The binder, an antibody Fv, covered a surface of the Brevibacillus SPOR domain-containing protein formed by a charged helix, the strand and loop leading into it, and the end of the C-terminal helix with its short tail.

Target sequence: MWVKWVSIHQSYGLPRAAEDYRQRLKLAHIRSRITSKKSGATFIYNLQVPIGEKDRALQVLHTMKKEMQL

Starting Fv: VH: EVQLVQSGAEVKKPGESLKISCKGSGYTSDLDYDGWVRQMPGKGLEWMGYIRPFFGETRYSEKFKVQVTISADKSISTAYLQWSSLKASDTAMYYCARGKTTPSGPLVIHVWGQGTLVTVSS VL: DIVMTQTPLSLSVTPGQPASISCRSSQSFEGFDGNSFLHWYLQKPGQSPQLLIYENSKRFSGVPDRFSGSGSGTDFTLKISRVEAEDVGVYYCMQSLQEPLTFGQGTKVEIK

Predicted structure:
Amino acid sequence: MWVKWVSIHQSYGLPRAAEDYRQRLKLAHIRSRITSKKSGATFIYNLQVPIGEKDRALQVLHTMKKEMQL
Amino acid sequence: EVQLVQSGAEVKKPGESLKISCKGSGYTSDLDYDGWVRQMPGKGLEWMGYIRPFFGETRYSEKFKVQVTISADKSISTAYLQWSSLKASDTAMYYCARGKTTPSGPLVIHVWGQGTLVTVSS
Amino acid sequence: DIVMTQTPLSLSVTPGQPASISCRSSQSFEGFDGNSFLHWYLQKPGQSPQLLIYENSKRFSGVPDRFSGSGSGTDFTLKISRVEAEDVGVYYCMQSLQEPLTFGQGTKVEIK
Repeated sequence: MWVKWVSIHQSYGLPRAAEDYRQRLKLAHIRSRITSKKSGATFIYNLQVPIGEKDRALQVLHTMKKEMQL
Repeated sequence: EVQLVQSGAEVKKPGESLKISCKGSGYTSDLDYDGWVRQMPGKGLEWMGYIRPFFGETRYSEKFKVQVTISADKSISTAYLQWSSLKASDTAMYYCARGKTTPSGPLVIHVWGQGTLVTVSS
Repeated sequence: DIVMTQTPLSLSVTPGQPASISCRSSQSFEGFDGNSFLHWYLQKPGQSPQLLIYENSKRFSGVPDRFSGSGSGTDFTLKISRVEAEDVGVYYCMQSLQEPLTFGQGTKVEIK
């Protein structure tokens, strides 16, 4: 009840990026969850964190996205 | 900068076992997907599967799921592809292929090994 | 499985002329990021494949700007504005929208 969850990332088709981000959030001791909903013949996956962790989580993702650049 | 170096060519007989390797330069990252791609003589590219060596998670193309085993030893940055009983139809070039997920979400293969030619004949 | 169909399977090009390779998927890539799951590779004679274009239209590091990718839905195109001798080889599209990852059957580009 007291925890408000907010989405910080969306993956289309497969949850690969959402799962990669969630693993790094876990190493940073930030709670996270992945929810899904059907979208046509595939799925959309939402990576969510508690609203109080949003800024920390976004910083983790920012650093991680630099490592993921091709 | 990242290089994938595969083990040397193999000549085998049907029914023999084989394990080929792919060594990456540097240490294993939690972002690495170490995949295998088959190219039969004169043919195109077929994805076989991958391992995430940091987590030990494997995924297979259904076509190859019972034919091969994909594994890794992250302490030496090495992925493996192995057969318990080779067939003549396994004659092919085998590439290791490292992927990672981009910020947008797709898995992209961006580094390839030099290939290991496997010849299976009586 | 998503089937990727390339046309033509073989292409003979006079140096300096353009080339165009089509890749058609058996399933639409429609959606916000769907087109980002289409990639192009080149396998030069006697070499391993190498990444050319990822996420439909992004050139990989070191790839000349004469290469461009475009498309959406089921239809994707790789264009080479002026073919050079070093561009010979087999071009493959690849999708990573679903597993198994699948390649097109390849387009062999030669200089005539």

Numbering is sequential along each chain; binder residues are marked VH or VL, and unmarked residues belong to the target. All structures and effects on binding were computed, not measured, and reflect how a predicted interface was judged.

In the starting model, VH faced Asp20 and Arg24 on the charged helix and laid its CDR3 against Met68 and the terminal Leu70. VL covered Tyr12 and Leu14, and both chains reached Arg16.

The first candidate, VH P103F/V108W, was predicted to bind far worse than the start. In CDR3, VH Pro103 had rested against Lys65 and Met68, its backbone hydrogen-bonded to Tyr21, while VH Val108 touched Leu70. The altered Fv could not be placed reliably on the target, so crowding by the large rings was only a plausible explanation.

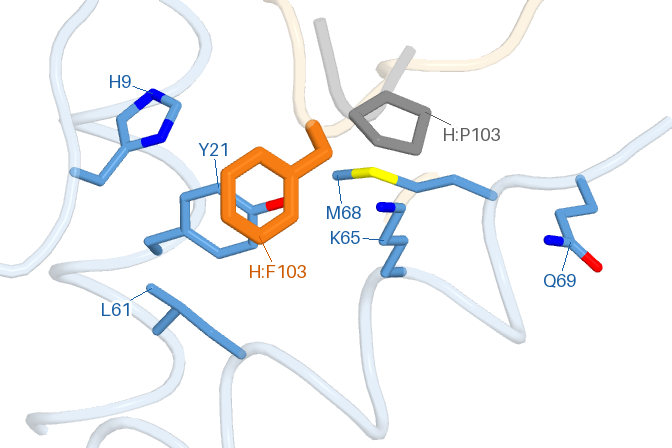
VH P103F near Tyr21, Lys65 and Met68, with the old side chain gray, the new one orange and target residues blue. Only one of the repeated predictions is pictured each time, with dashes for its possible hydrogen bonds; the text counts only contacts that most of the models share.

VH L31Y/P103Y underperformed the start in silico. VH Tyr31, in CDR1, gave up leucine's contact with Glu67 to lie against Asp20 and Met64 and hydrogen-bond to Arg24. VH Tyr103 packed against Tyr21, Lys65 and Met68 but lacked proline's backbone hydrogen bond, and VH Lys100 lost its bond to the Gln69 backbone. The added bulk may have displaced the loops.

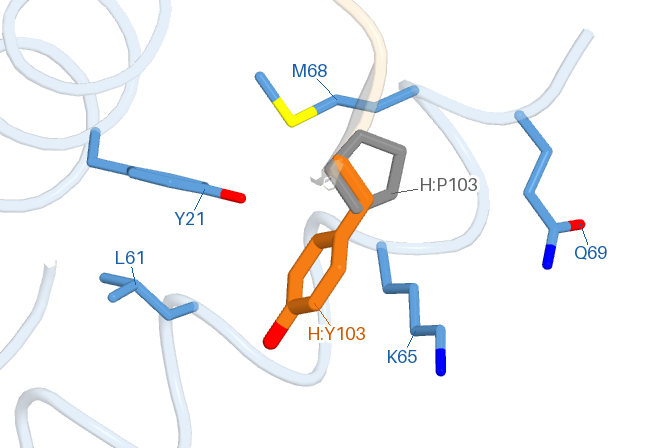
VH P103Y beside Tyr21, Lys65 and Met68.

VH L31V/Y33F was predicted to destabilize the complex. VH Val31 touched Asp20 and Met68 instead of Glu67. VH Phe33, lacking the hydroxyl that had bonded to Asp20, also let go of Arg16. Like charges drew together, VH Arg52 near Arg16 and VH Glu57 near Glu19, perhaps outweighing a new hydrogen bond from VH Tyr50 to Arg16.

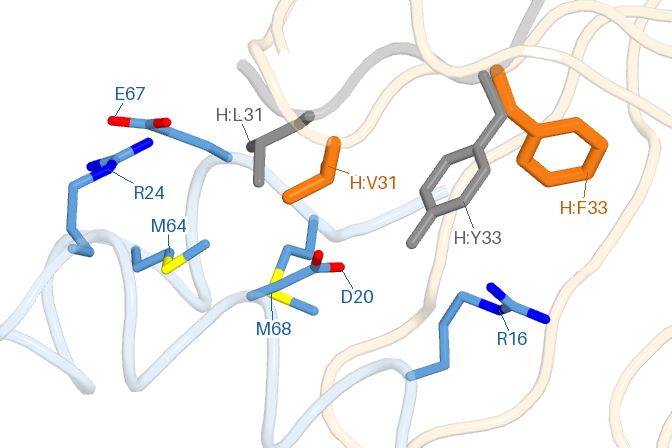
VH L31V/Y33F with Arg16, Asp20, Glu67 and Met68.

VL E99D, in CDR3, was predicted to bind better and became the best design so far. Aspartate kept glutamate's salt bridge to Arg16 and its packing against Leu14, while VL Phe32 gained contact with Tyr12 and VH Pro103 with Gln69. Holding the same charge on a shorter, less flexible side chain may have let the Fv settle more closely.

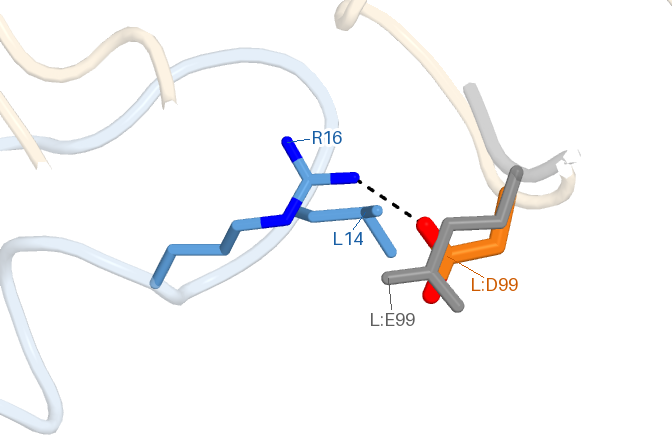
VL E99D next to Leu14 and Arg16.

On that background, VH Y33P underperformed in silico. Proline could not replace tyrosine's hydrogen bond to Asp20, and its neighbors were disturbed too: VH Asp30 lost its salt bridge to Arg24 and VH Leu31 left Glu67. This suggested a reshaped CDR1, for which a new salt bridge between VH Arg52 and Glu19 did not compensate.

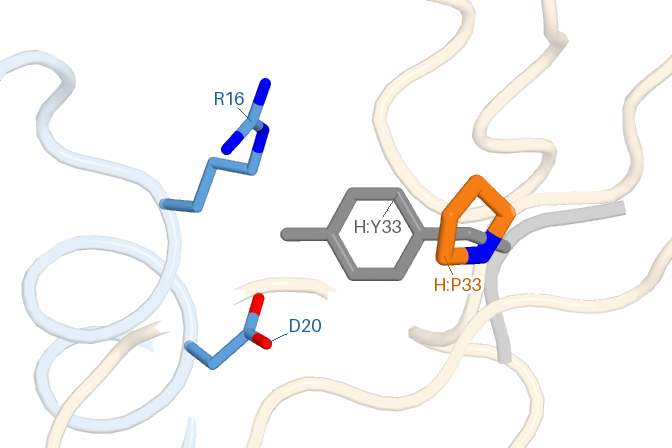
VH Y33P with Arg16 and Asp20.

The charge reversal VH K100E was predicted to bind worse. The CDR3 lysine had hydrogen-bonded to the backbone of Glu67 and Gln69 while lying along Met68 and Leu70. Glutamate kept only the Met68 packing and a bond to the Gln69 backbone. A positive amine probably suited the exposed carbonyls at this helix end better than an acid did.

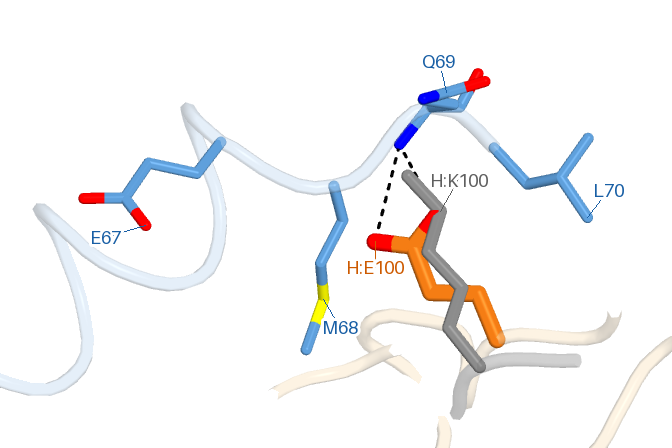
VH K100E alongside Glu67, Met68, Gln69 and Leu70.

Pairing VH L31T with VL F32L was predicted to destabilize the complex. The smaller, more polar VH Thr31 touched Met64 instead of Glu67, and VL Leu32 lost the contacts that phenylalanine had made with Gln10 and Tyr12. Both CDR1 loops gave up hydrophobic surface, and either could have been responsible.

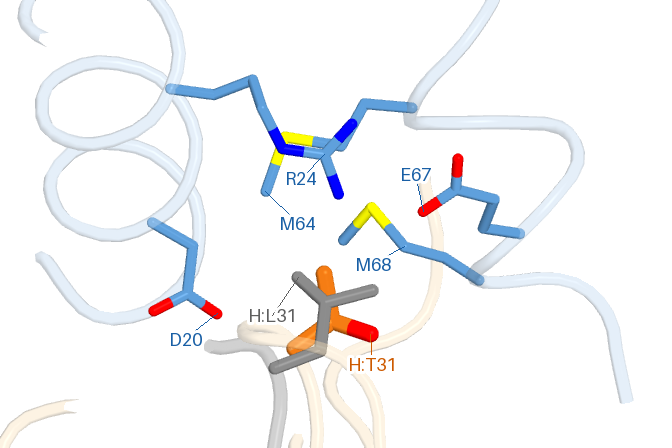
VH L31T near Met64, Glu67 and Met68.

The candidate combining VH Y33E and VL L38V underperformed by a wide margin in silico. VH Glu33 exchanged the Asp20 hydrogen bond for a salt bridge to Arg16, but VH Arg52 came close to that same positive charge, and contacts with Glu67, Gln69 and Leu70 were lost. VL position 38 had no lasting target contact with either side chain, so any effect there was presumably indirect.

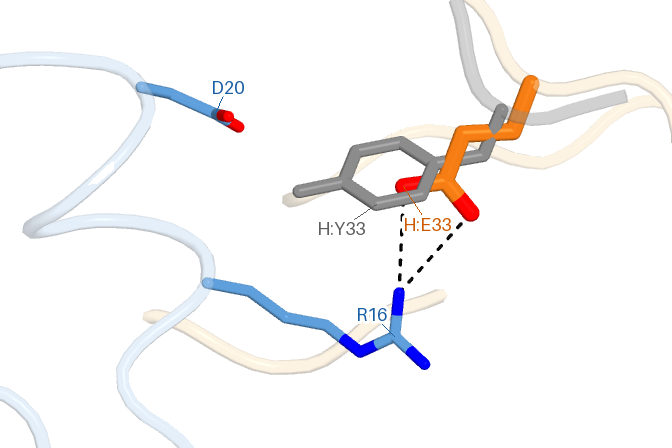
VH Y33E with Arg16 and Asp20.

VL G31M/S96E was predicted to bind worse. VL Met31 reached from CDR1 to Thr42, and in CDR3 VL Glu96 replaced a backbone hydrogen bond to Arg16 with a salt bridge. However, VL Glu30 and VL Leu97 both lost hold of Tyr12. The longer side chains may have made their contacts at the expense of the fit around that ring.

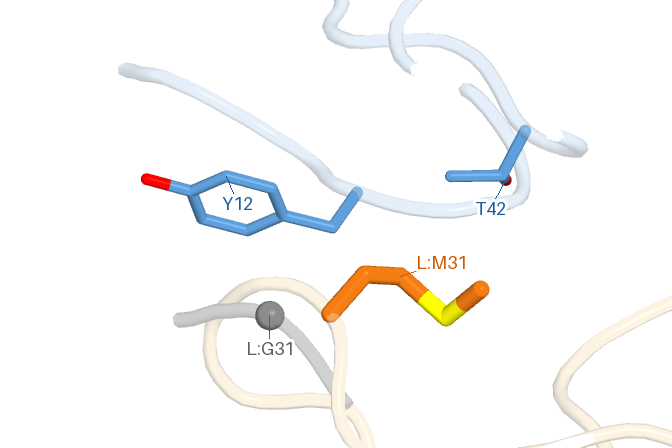
VL G31M beside Tyr12 and Thr42.

VH K100Y together with VL Y54V was predicted to destabilize the complex severely. VH Tyr100 only grazed Met68 and made none of lysine's hydrogen bonds to the target backbone. In the framework, VL Val54 fell short of Leu70, which also lost contact with VH Thr102. The likely cost was a tail released by both chains at once.

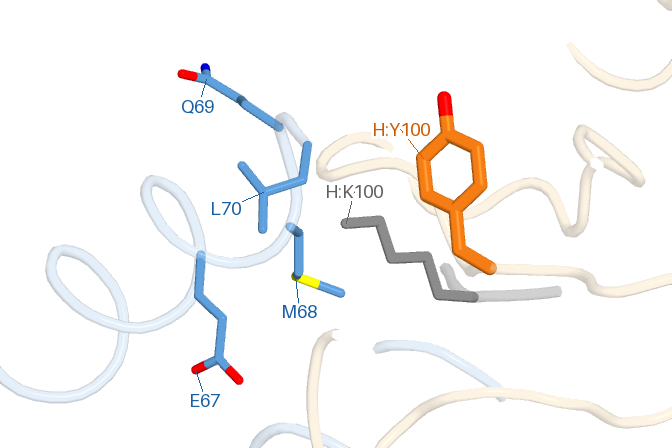
VH K100Y with Glu67, Met68, Gln69 and Leu70.

VH F54L, in CDR2, left predicted binding essentially unchanged and was not kept. Neither side chain engaged the target consistently, and a new contact between VH Leu31 and Asp20 brought no evident benefit.

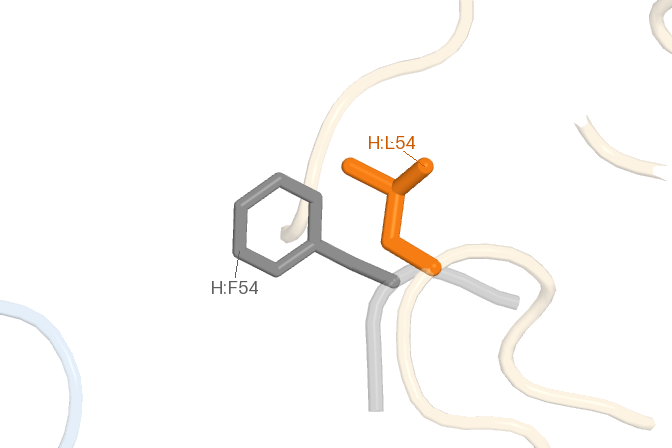
VH F54L, with no target residue close enough to draw.

VH L31I/T101I outperformed the best design so far in silico and was carried forward with VL E99D. VH Ile31 kept Glu67 and added Met64 and Met68. In CDR3, VH Ile101 gave up threonine's hydrogen bond to Asp20, stayed against Arg16 and Ala17, and also reached Met68. Better burial of the methionines plausibly outweighed the losses, including the bond from the VH Pro103 backbone to Tyr21, though neither substitution was tested alone.

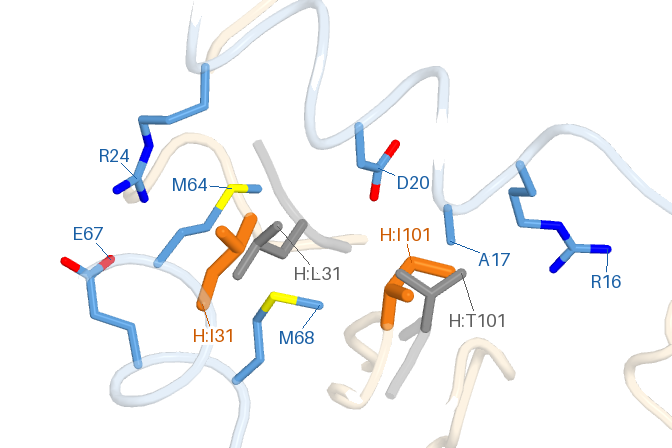
VH L31I/T101I among Arg16, Ala17, Asp20, Met64, Glu67 and Met68.

Against this new reference, VH I31V with VL F32Y was predicted to bind worse. Valine, one carbon smaller, lost Glu67 and only brushed Arg24, Met64 and Met68. VL position 32 stayed at the margin of Tyr12 with either ring. Looser VH packing was the visible difference, although a cost from the added hydroxyl could not be excluded.

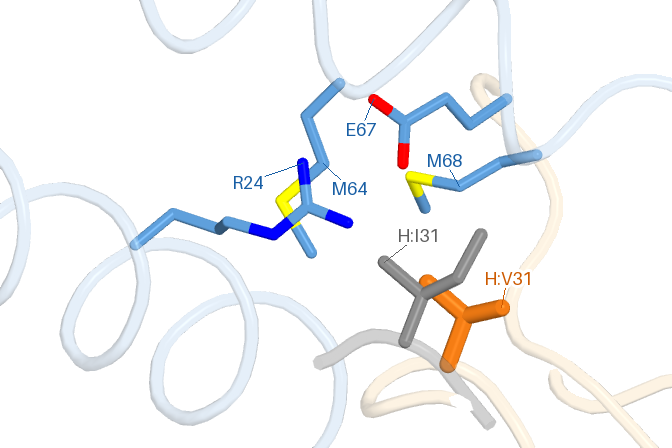
VH I31V near Arg24, Met64, Glu67 and Met68.

VH I31L with VL E30V performed on a par with the best design so far in silico and was not adopted. VH Leu31 lost Met64 but held Glu67 and Met68, while VL Val30 gave up only a faint contact with Tyr12. Unless the effects canceled, leucine served about as well as isoleucine here.

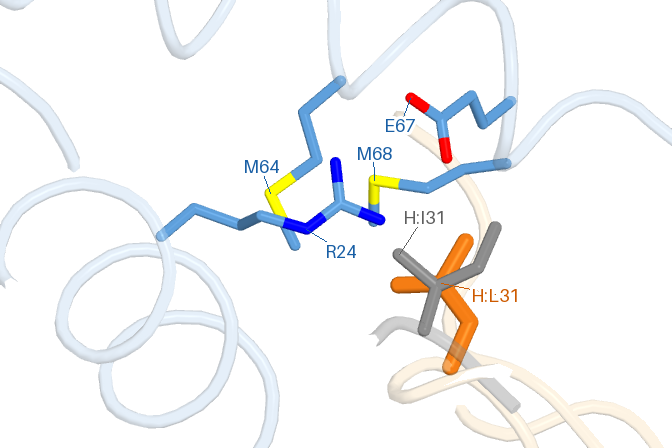
VH I31L near Arg24, Met64, Glu67 and Met68.

VH D30W/F55S was predicted to destabilize the complex. VH Trp30 spread over Asp20, Arg24 and Met64 and removed an acid from beside Glu67, but sacrificed the Arg24 salt bridge and contact with Leu27. VH Ser55 lost phenylalanine's packing against Gln23, and VH Tyr33 parted from Asp20. The new aromatic surface apparently could not repay these losses.

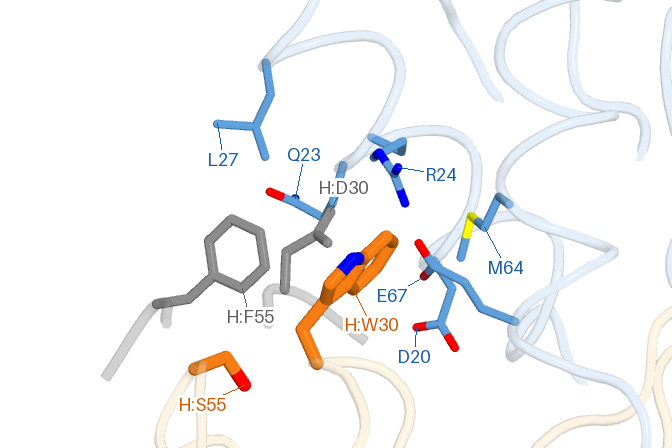
VH D30W/F55S with Asp20, Gln23, Arg24, Leu27, Met64 and Glu67.

Combining VH T102R with VL D33E was predicted to stabilize the complex, and both substitutions were kept. VH Arg102 preserved the packing against Leu70 and added a hydrogen bond to the Met68 backbone, as suits a long, positive donor at a helix end. In VL CDR1, the substitution removed only a glancing contact with Tyr12. Meanwhile VH Ser29 gained a hydrogen bond to Glu67, VH Ile31 traded Glu67 for Asp20, and VH Tyr33 left Asp20.

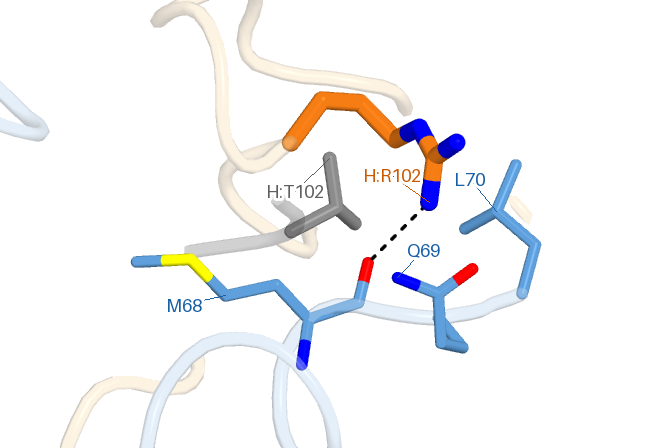
VH T102R beside Met68, Gln69 and Leu70.

From there, VH R102L underperformed in silico. Leucine still touched Leu70, but its side chain could not hydrogen-bond to the Met68 backbone. VH Lys100 and VH Val108 also slipped off Leu70, and VH Ser29 lost its bond to Glu67. This single substitution suggested that arginine's polar tip helped hold the tail in place for its neighbors.

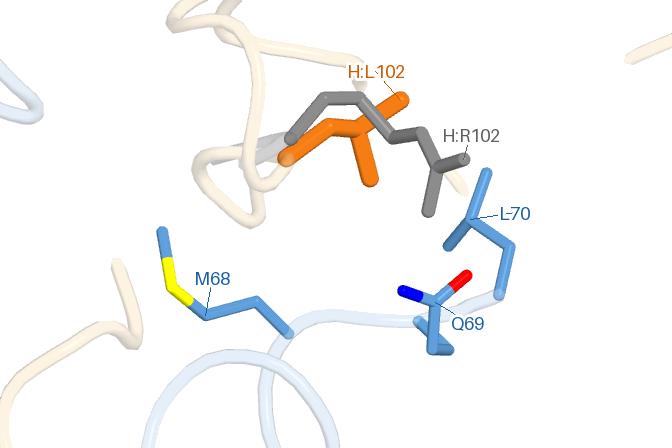
VH R102L beside Met68, Gln69 and Leu70.

VL F29L made no appreciable difference to predicted binding and was not retained. The CDR1 phenylalanine had only skimmed Tyr12, and leucine stayed clear of the target. VL Phe32 gained Ser11 and Tyr12, while hydrogen bonds from the VL Glu30 backbone to Tyr12 and from VH Ser29 to Glu67 disappeared, perhaps an even exchange.

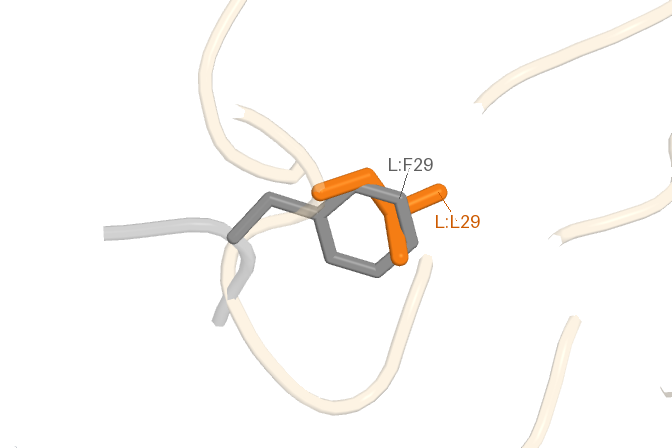
VL F29L, with no target residue close enough to draw.

The best design overall carried VH L31I/T101I/T102R and VL D33E/E99D. It was predicted to bind far better than the start, with a confidently modelled interface.

Final Fv: VH: EVQLVQSGAEVKKPGESLKISCKGSGYTSDIDYDGWVRQMPGKGLEWMGYIRPFFGETRYSEKFKVQVTISADKSISTAYLQWSSLKASDTAMYYCARGKIRPSGPLVIHVWGQGTLVTVSS VL: DIVMTQTPLSLSVTPGQPASISCRSSQSFEGFEGNSFLHWYLQKPGQSPQLLIYENSKRFSGVPDRFSGSGSGTDFTLKISRVEAEDVGVYYCMQSLQDPLTFGQGTKVEIK

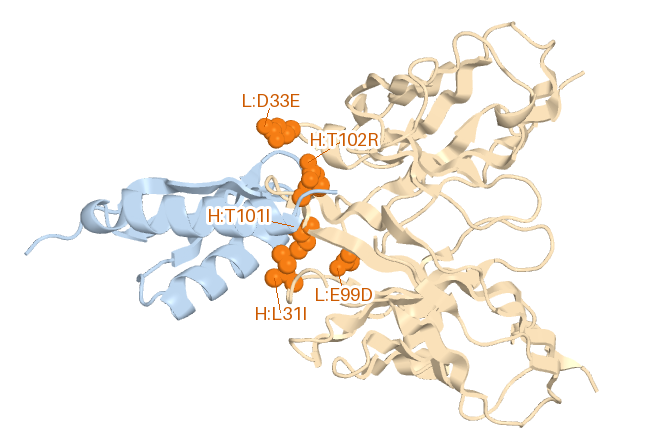
The whole final complex, with the target pale blue, the binder pale orange and side chains that differ from the start as orange spheres.

Taken together, the predictions favored a binder that held the target's C-terminal end with both hydrogen bonds and packing. Long, positive side chains, VH Lys100 and VH Arg102, bonded to the backbone of Glu67 and Met68, while VH Val108, VH His110, VL Tyr54 and VL Phe60 surrounded Leu70. Toward Met64 and Met68, the favored designs had isoleucine or leucine at VH 31 and retained VH Pro103, with VH Ile101 against Arg16 and Ala17. The charged helix was met by opposite charges: a short acid at VL 99 for Arg16, VH Arg52 for Asp20 and VH Asp30 for Arg24. VH Phe55 covered Gln23, and VL Phe37 and VL Leu97 covered Tyr12.

Single substitutions argued against glutamate at VH 100, leucine at VH 102 and proline at VH 33. With less certainty, since they came in pairs, the predictions also disfavored aromatics at VH 100, 103 and 108, smaller residues or tyrosine at VH 31, and new salt bridges to Arg16 gained at the expense of surrounding contacts.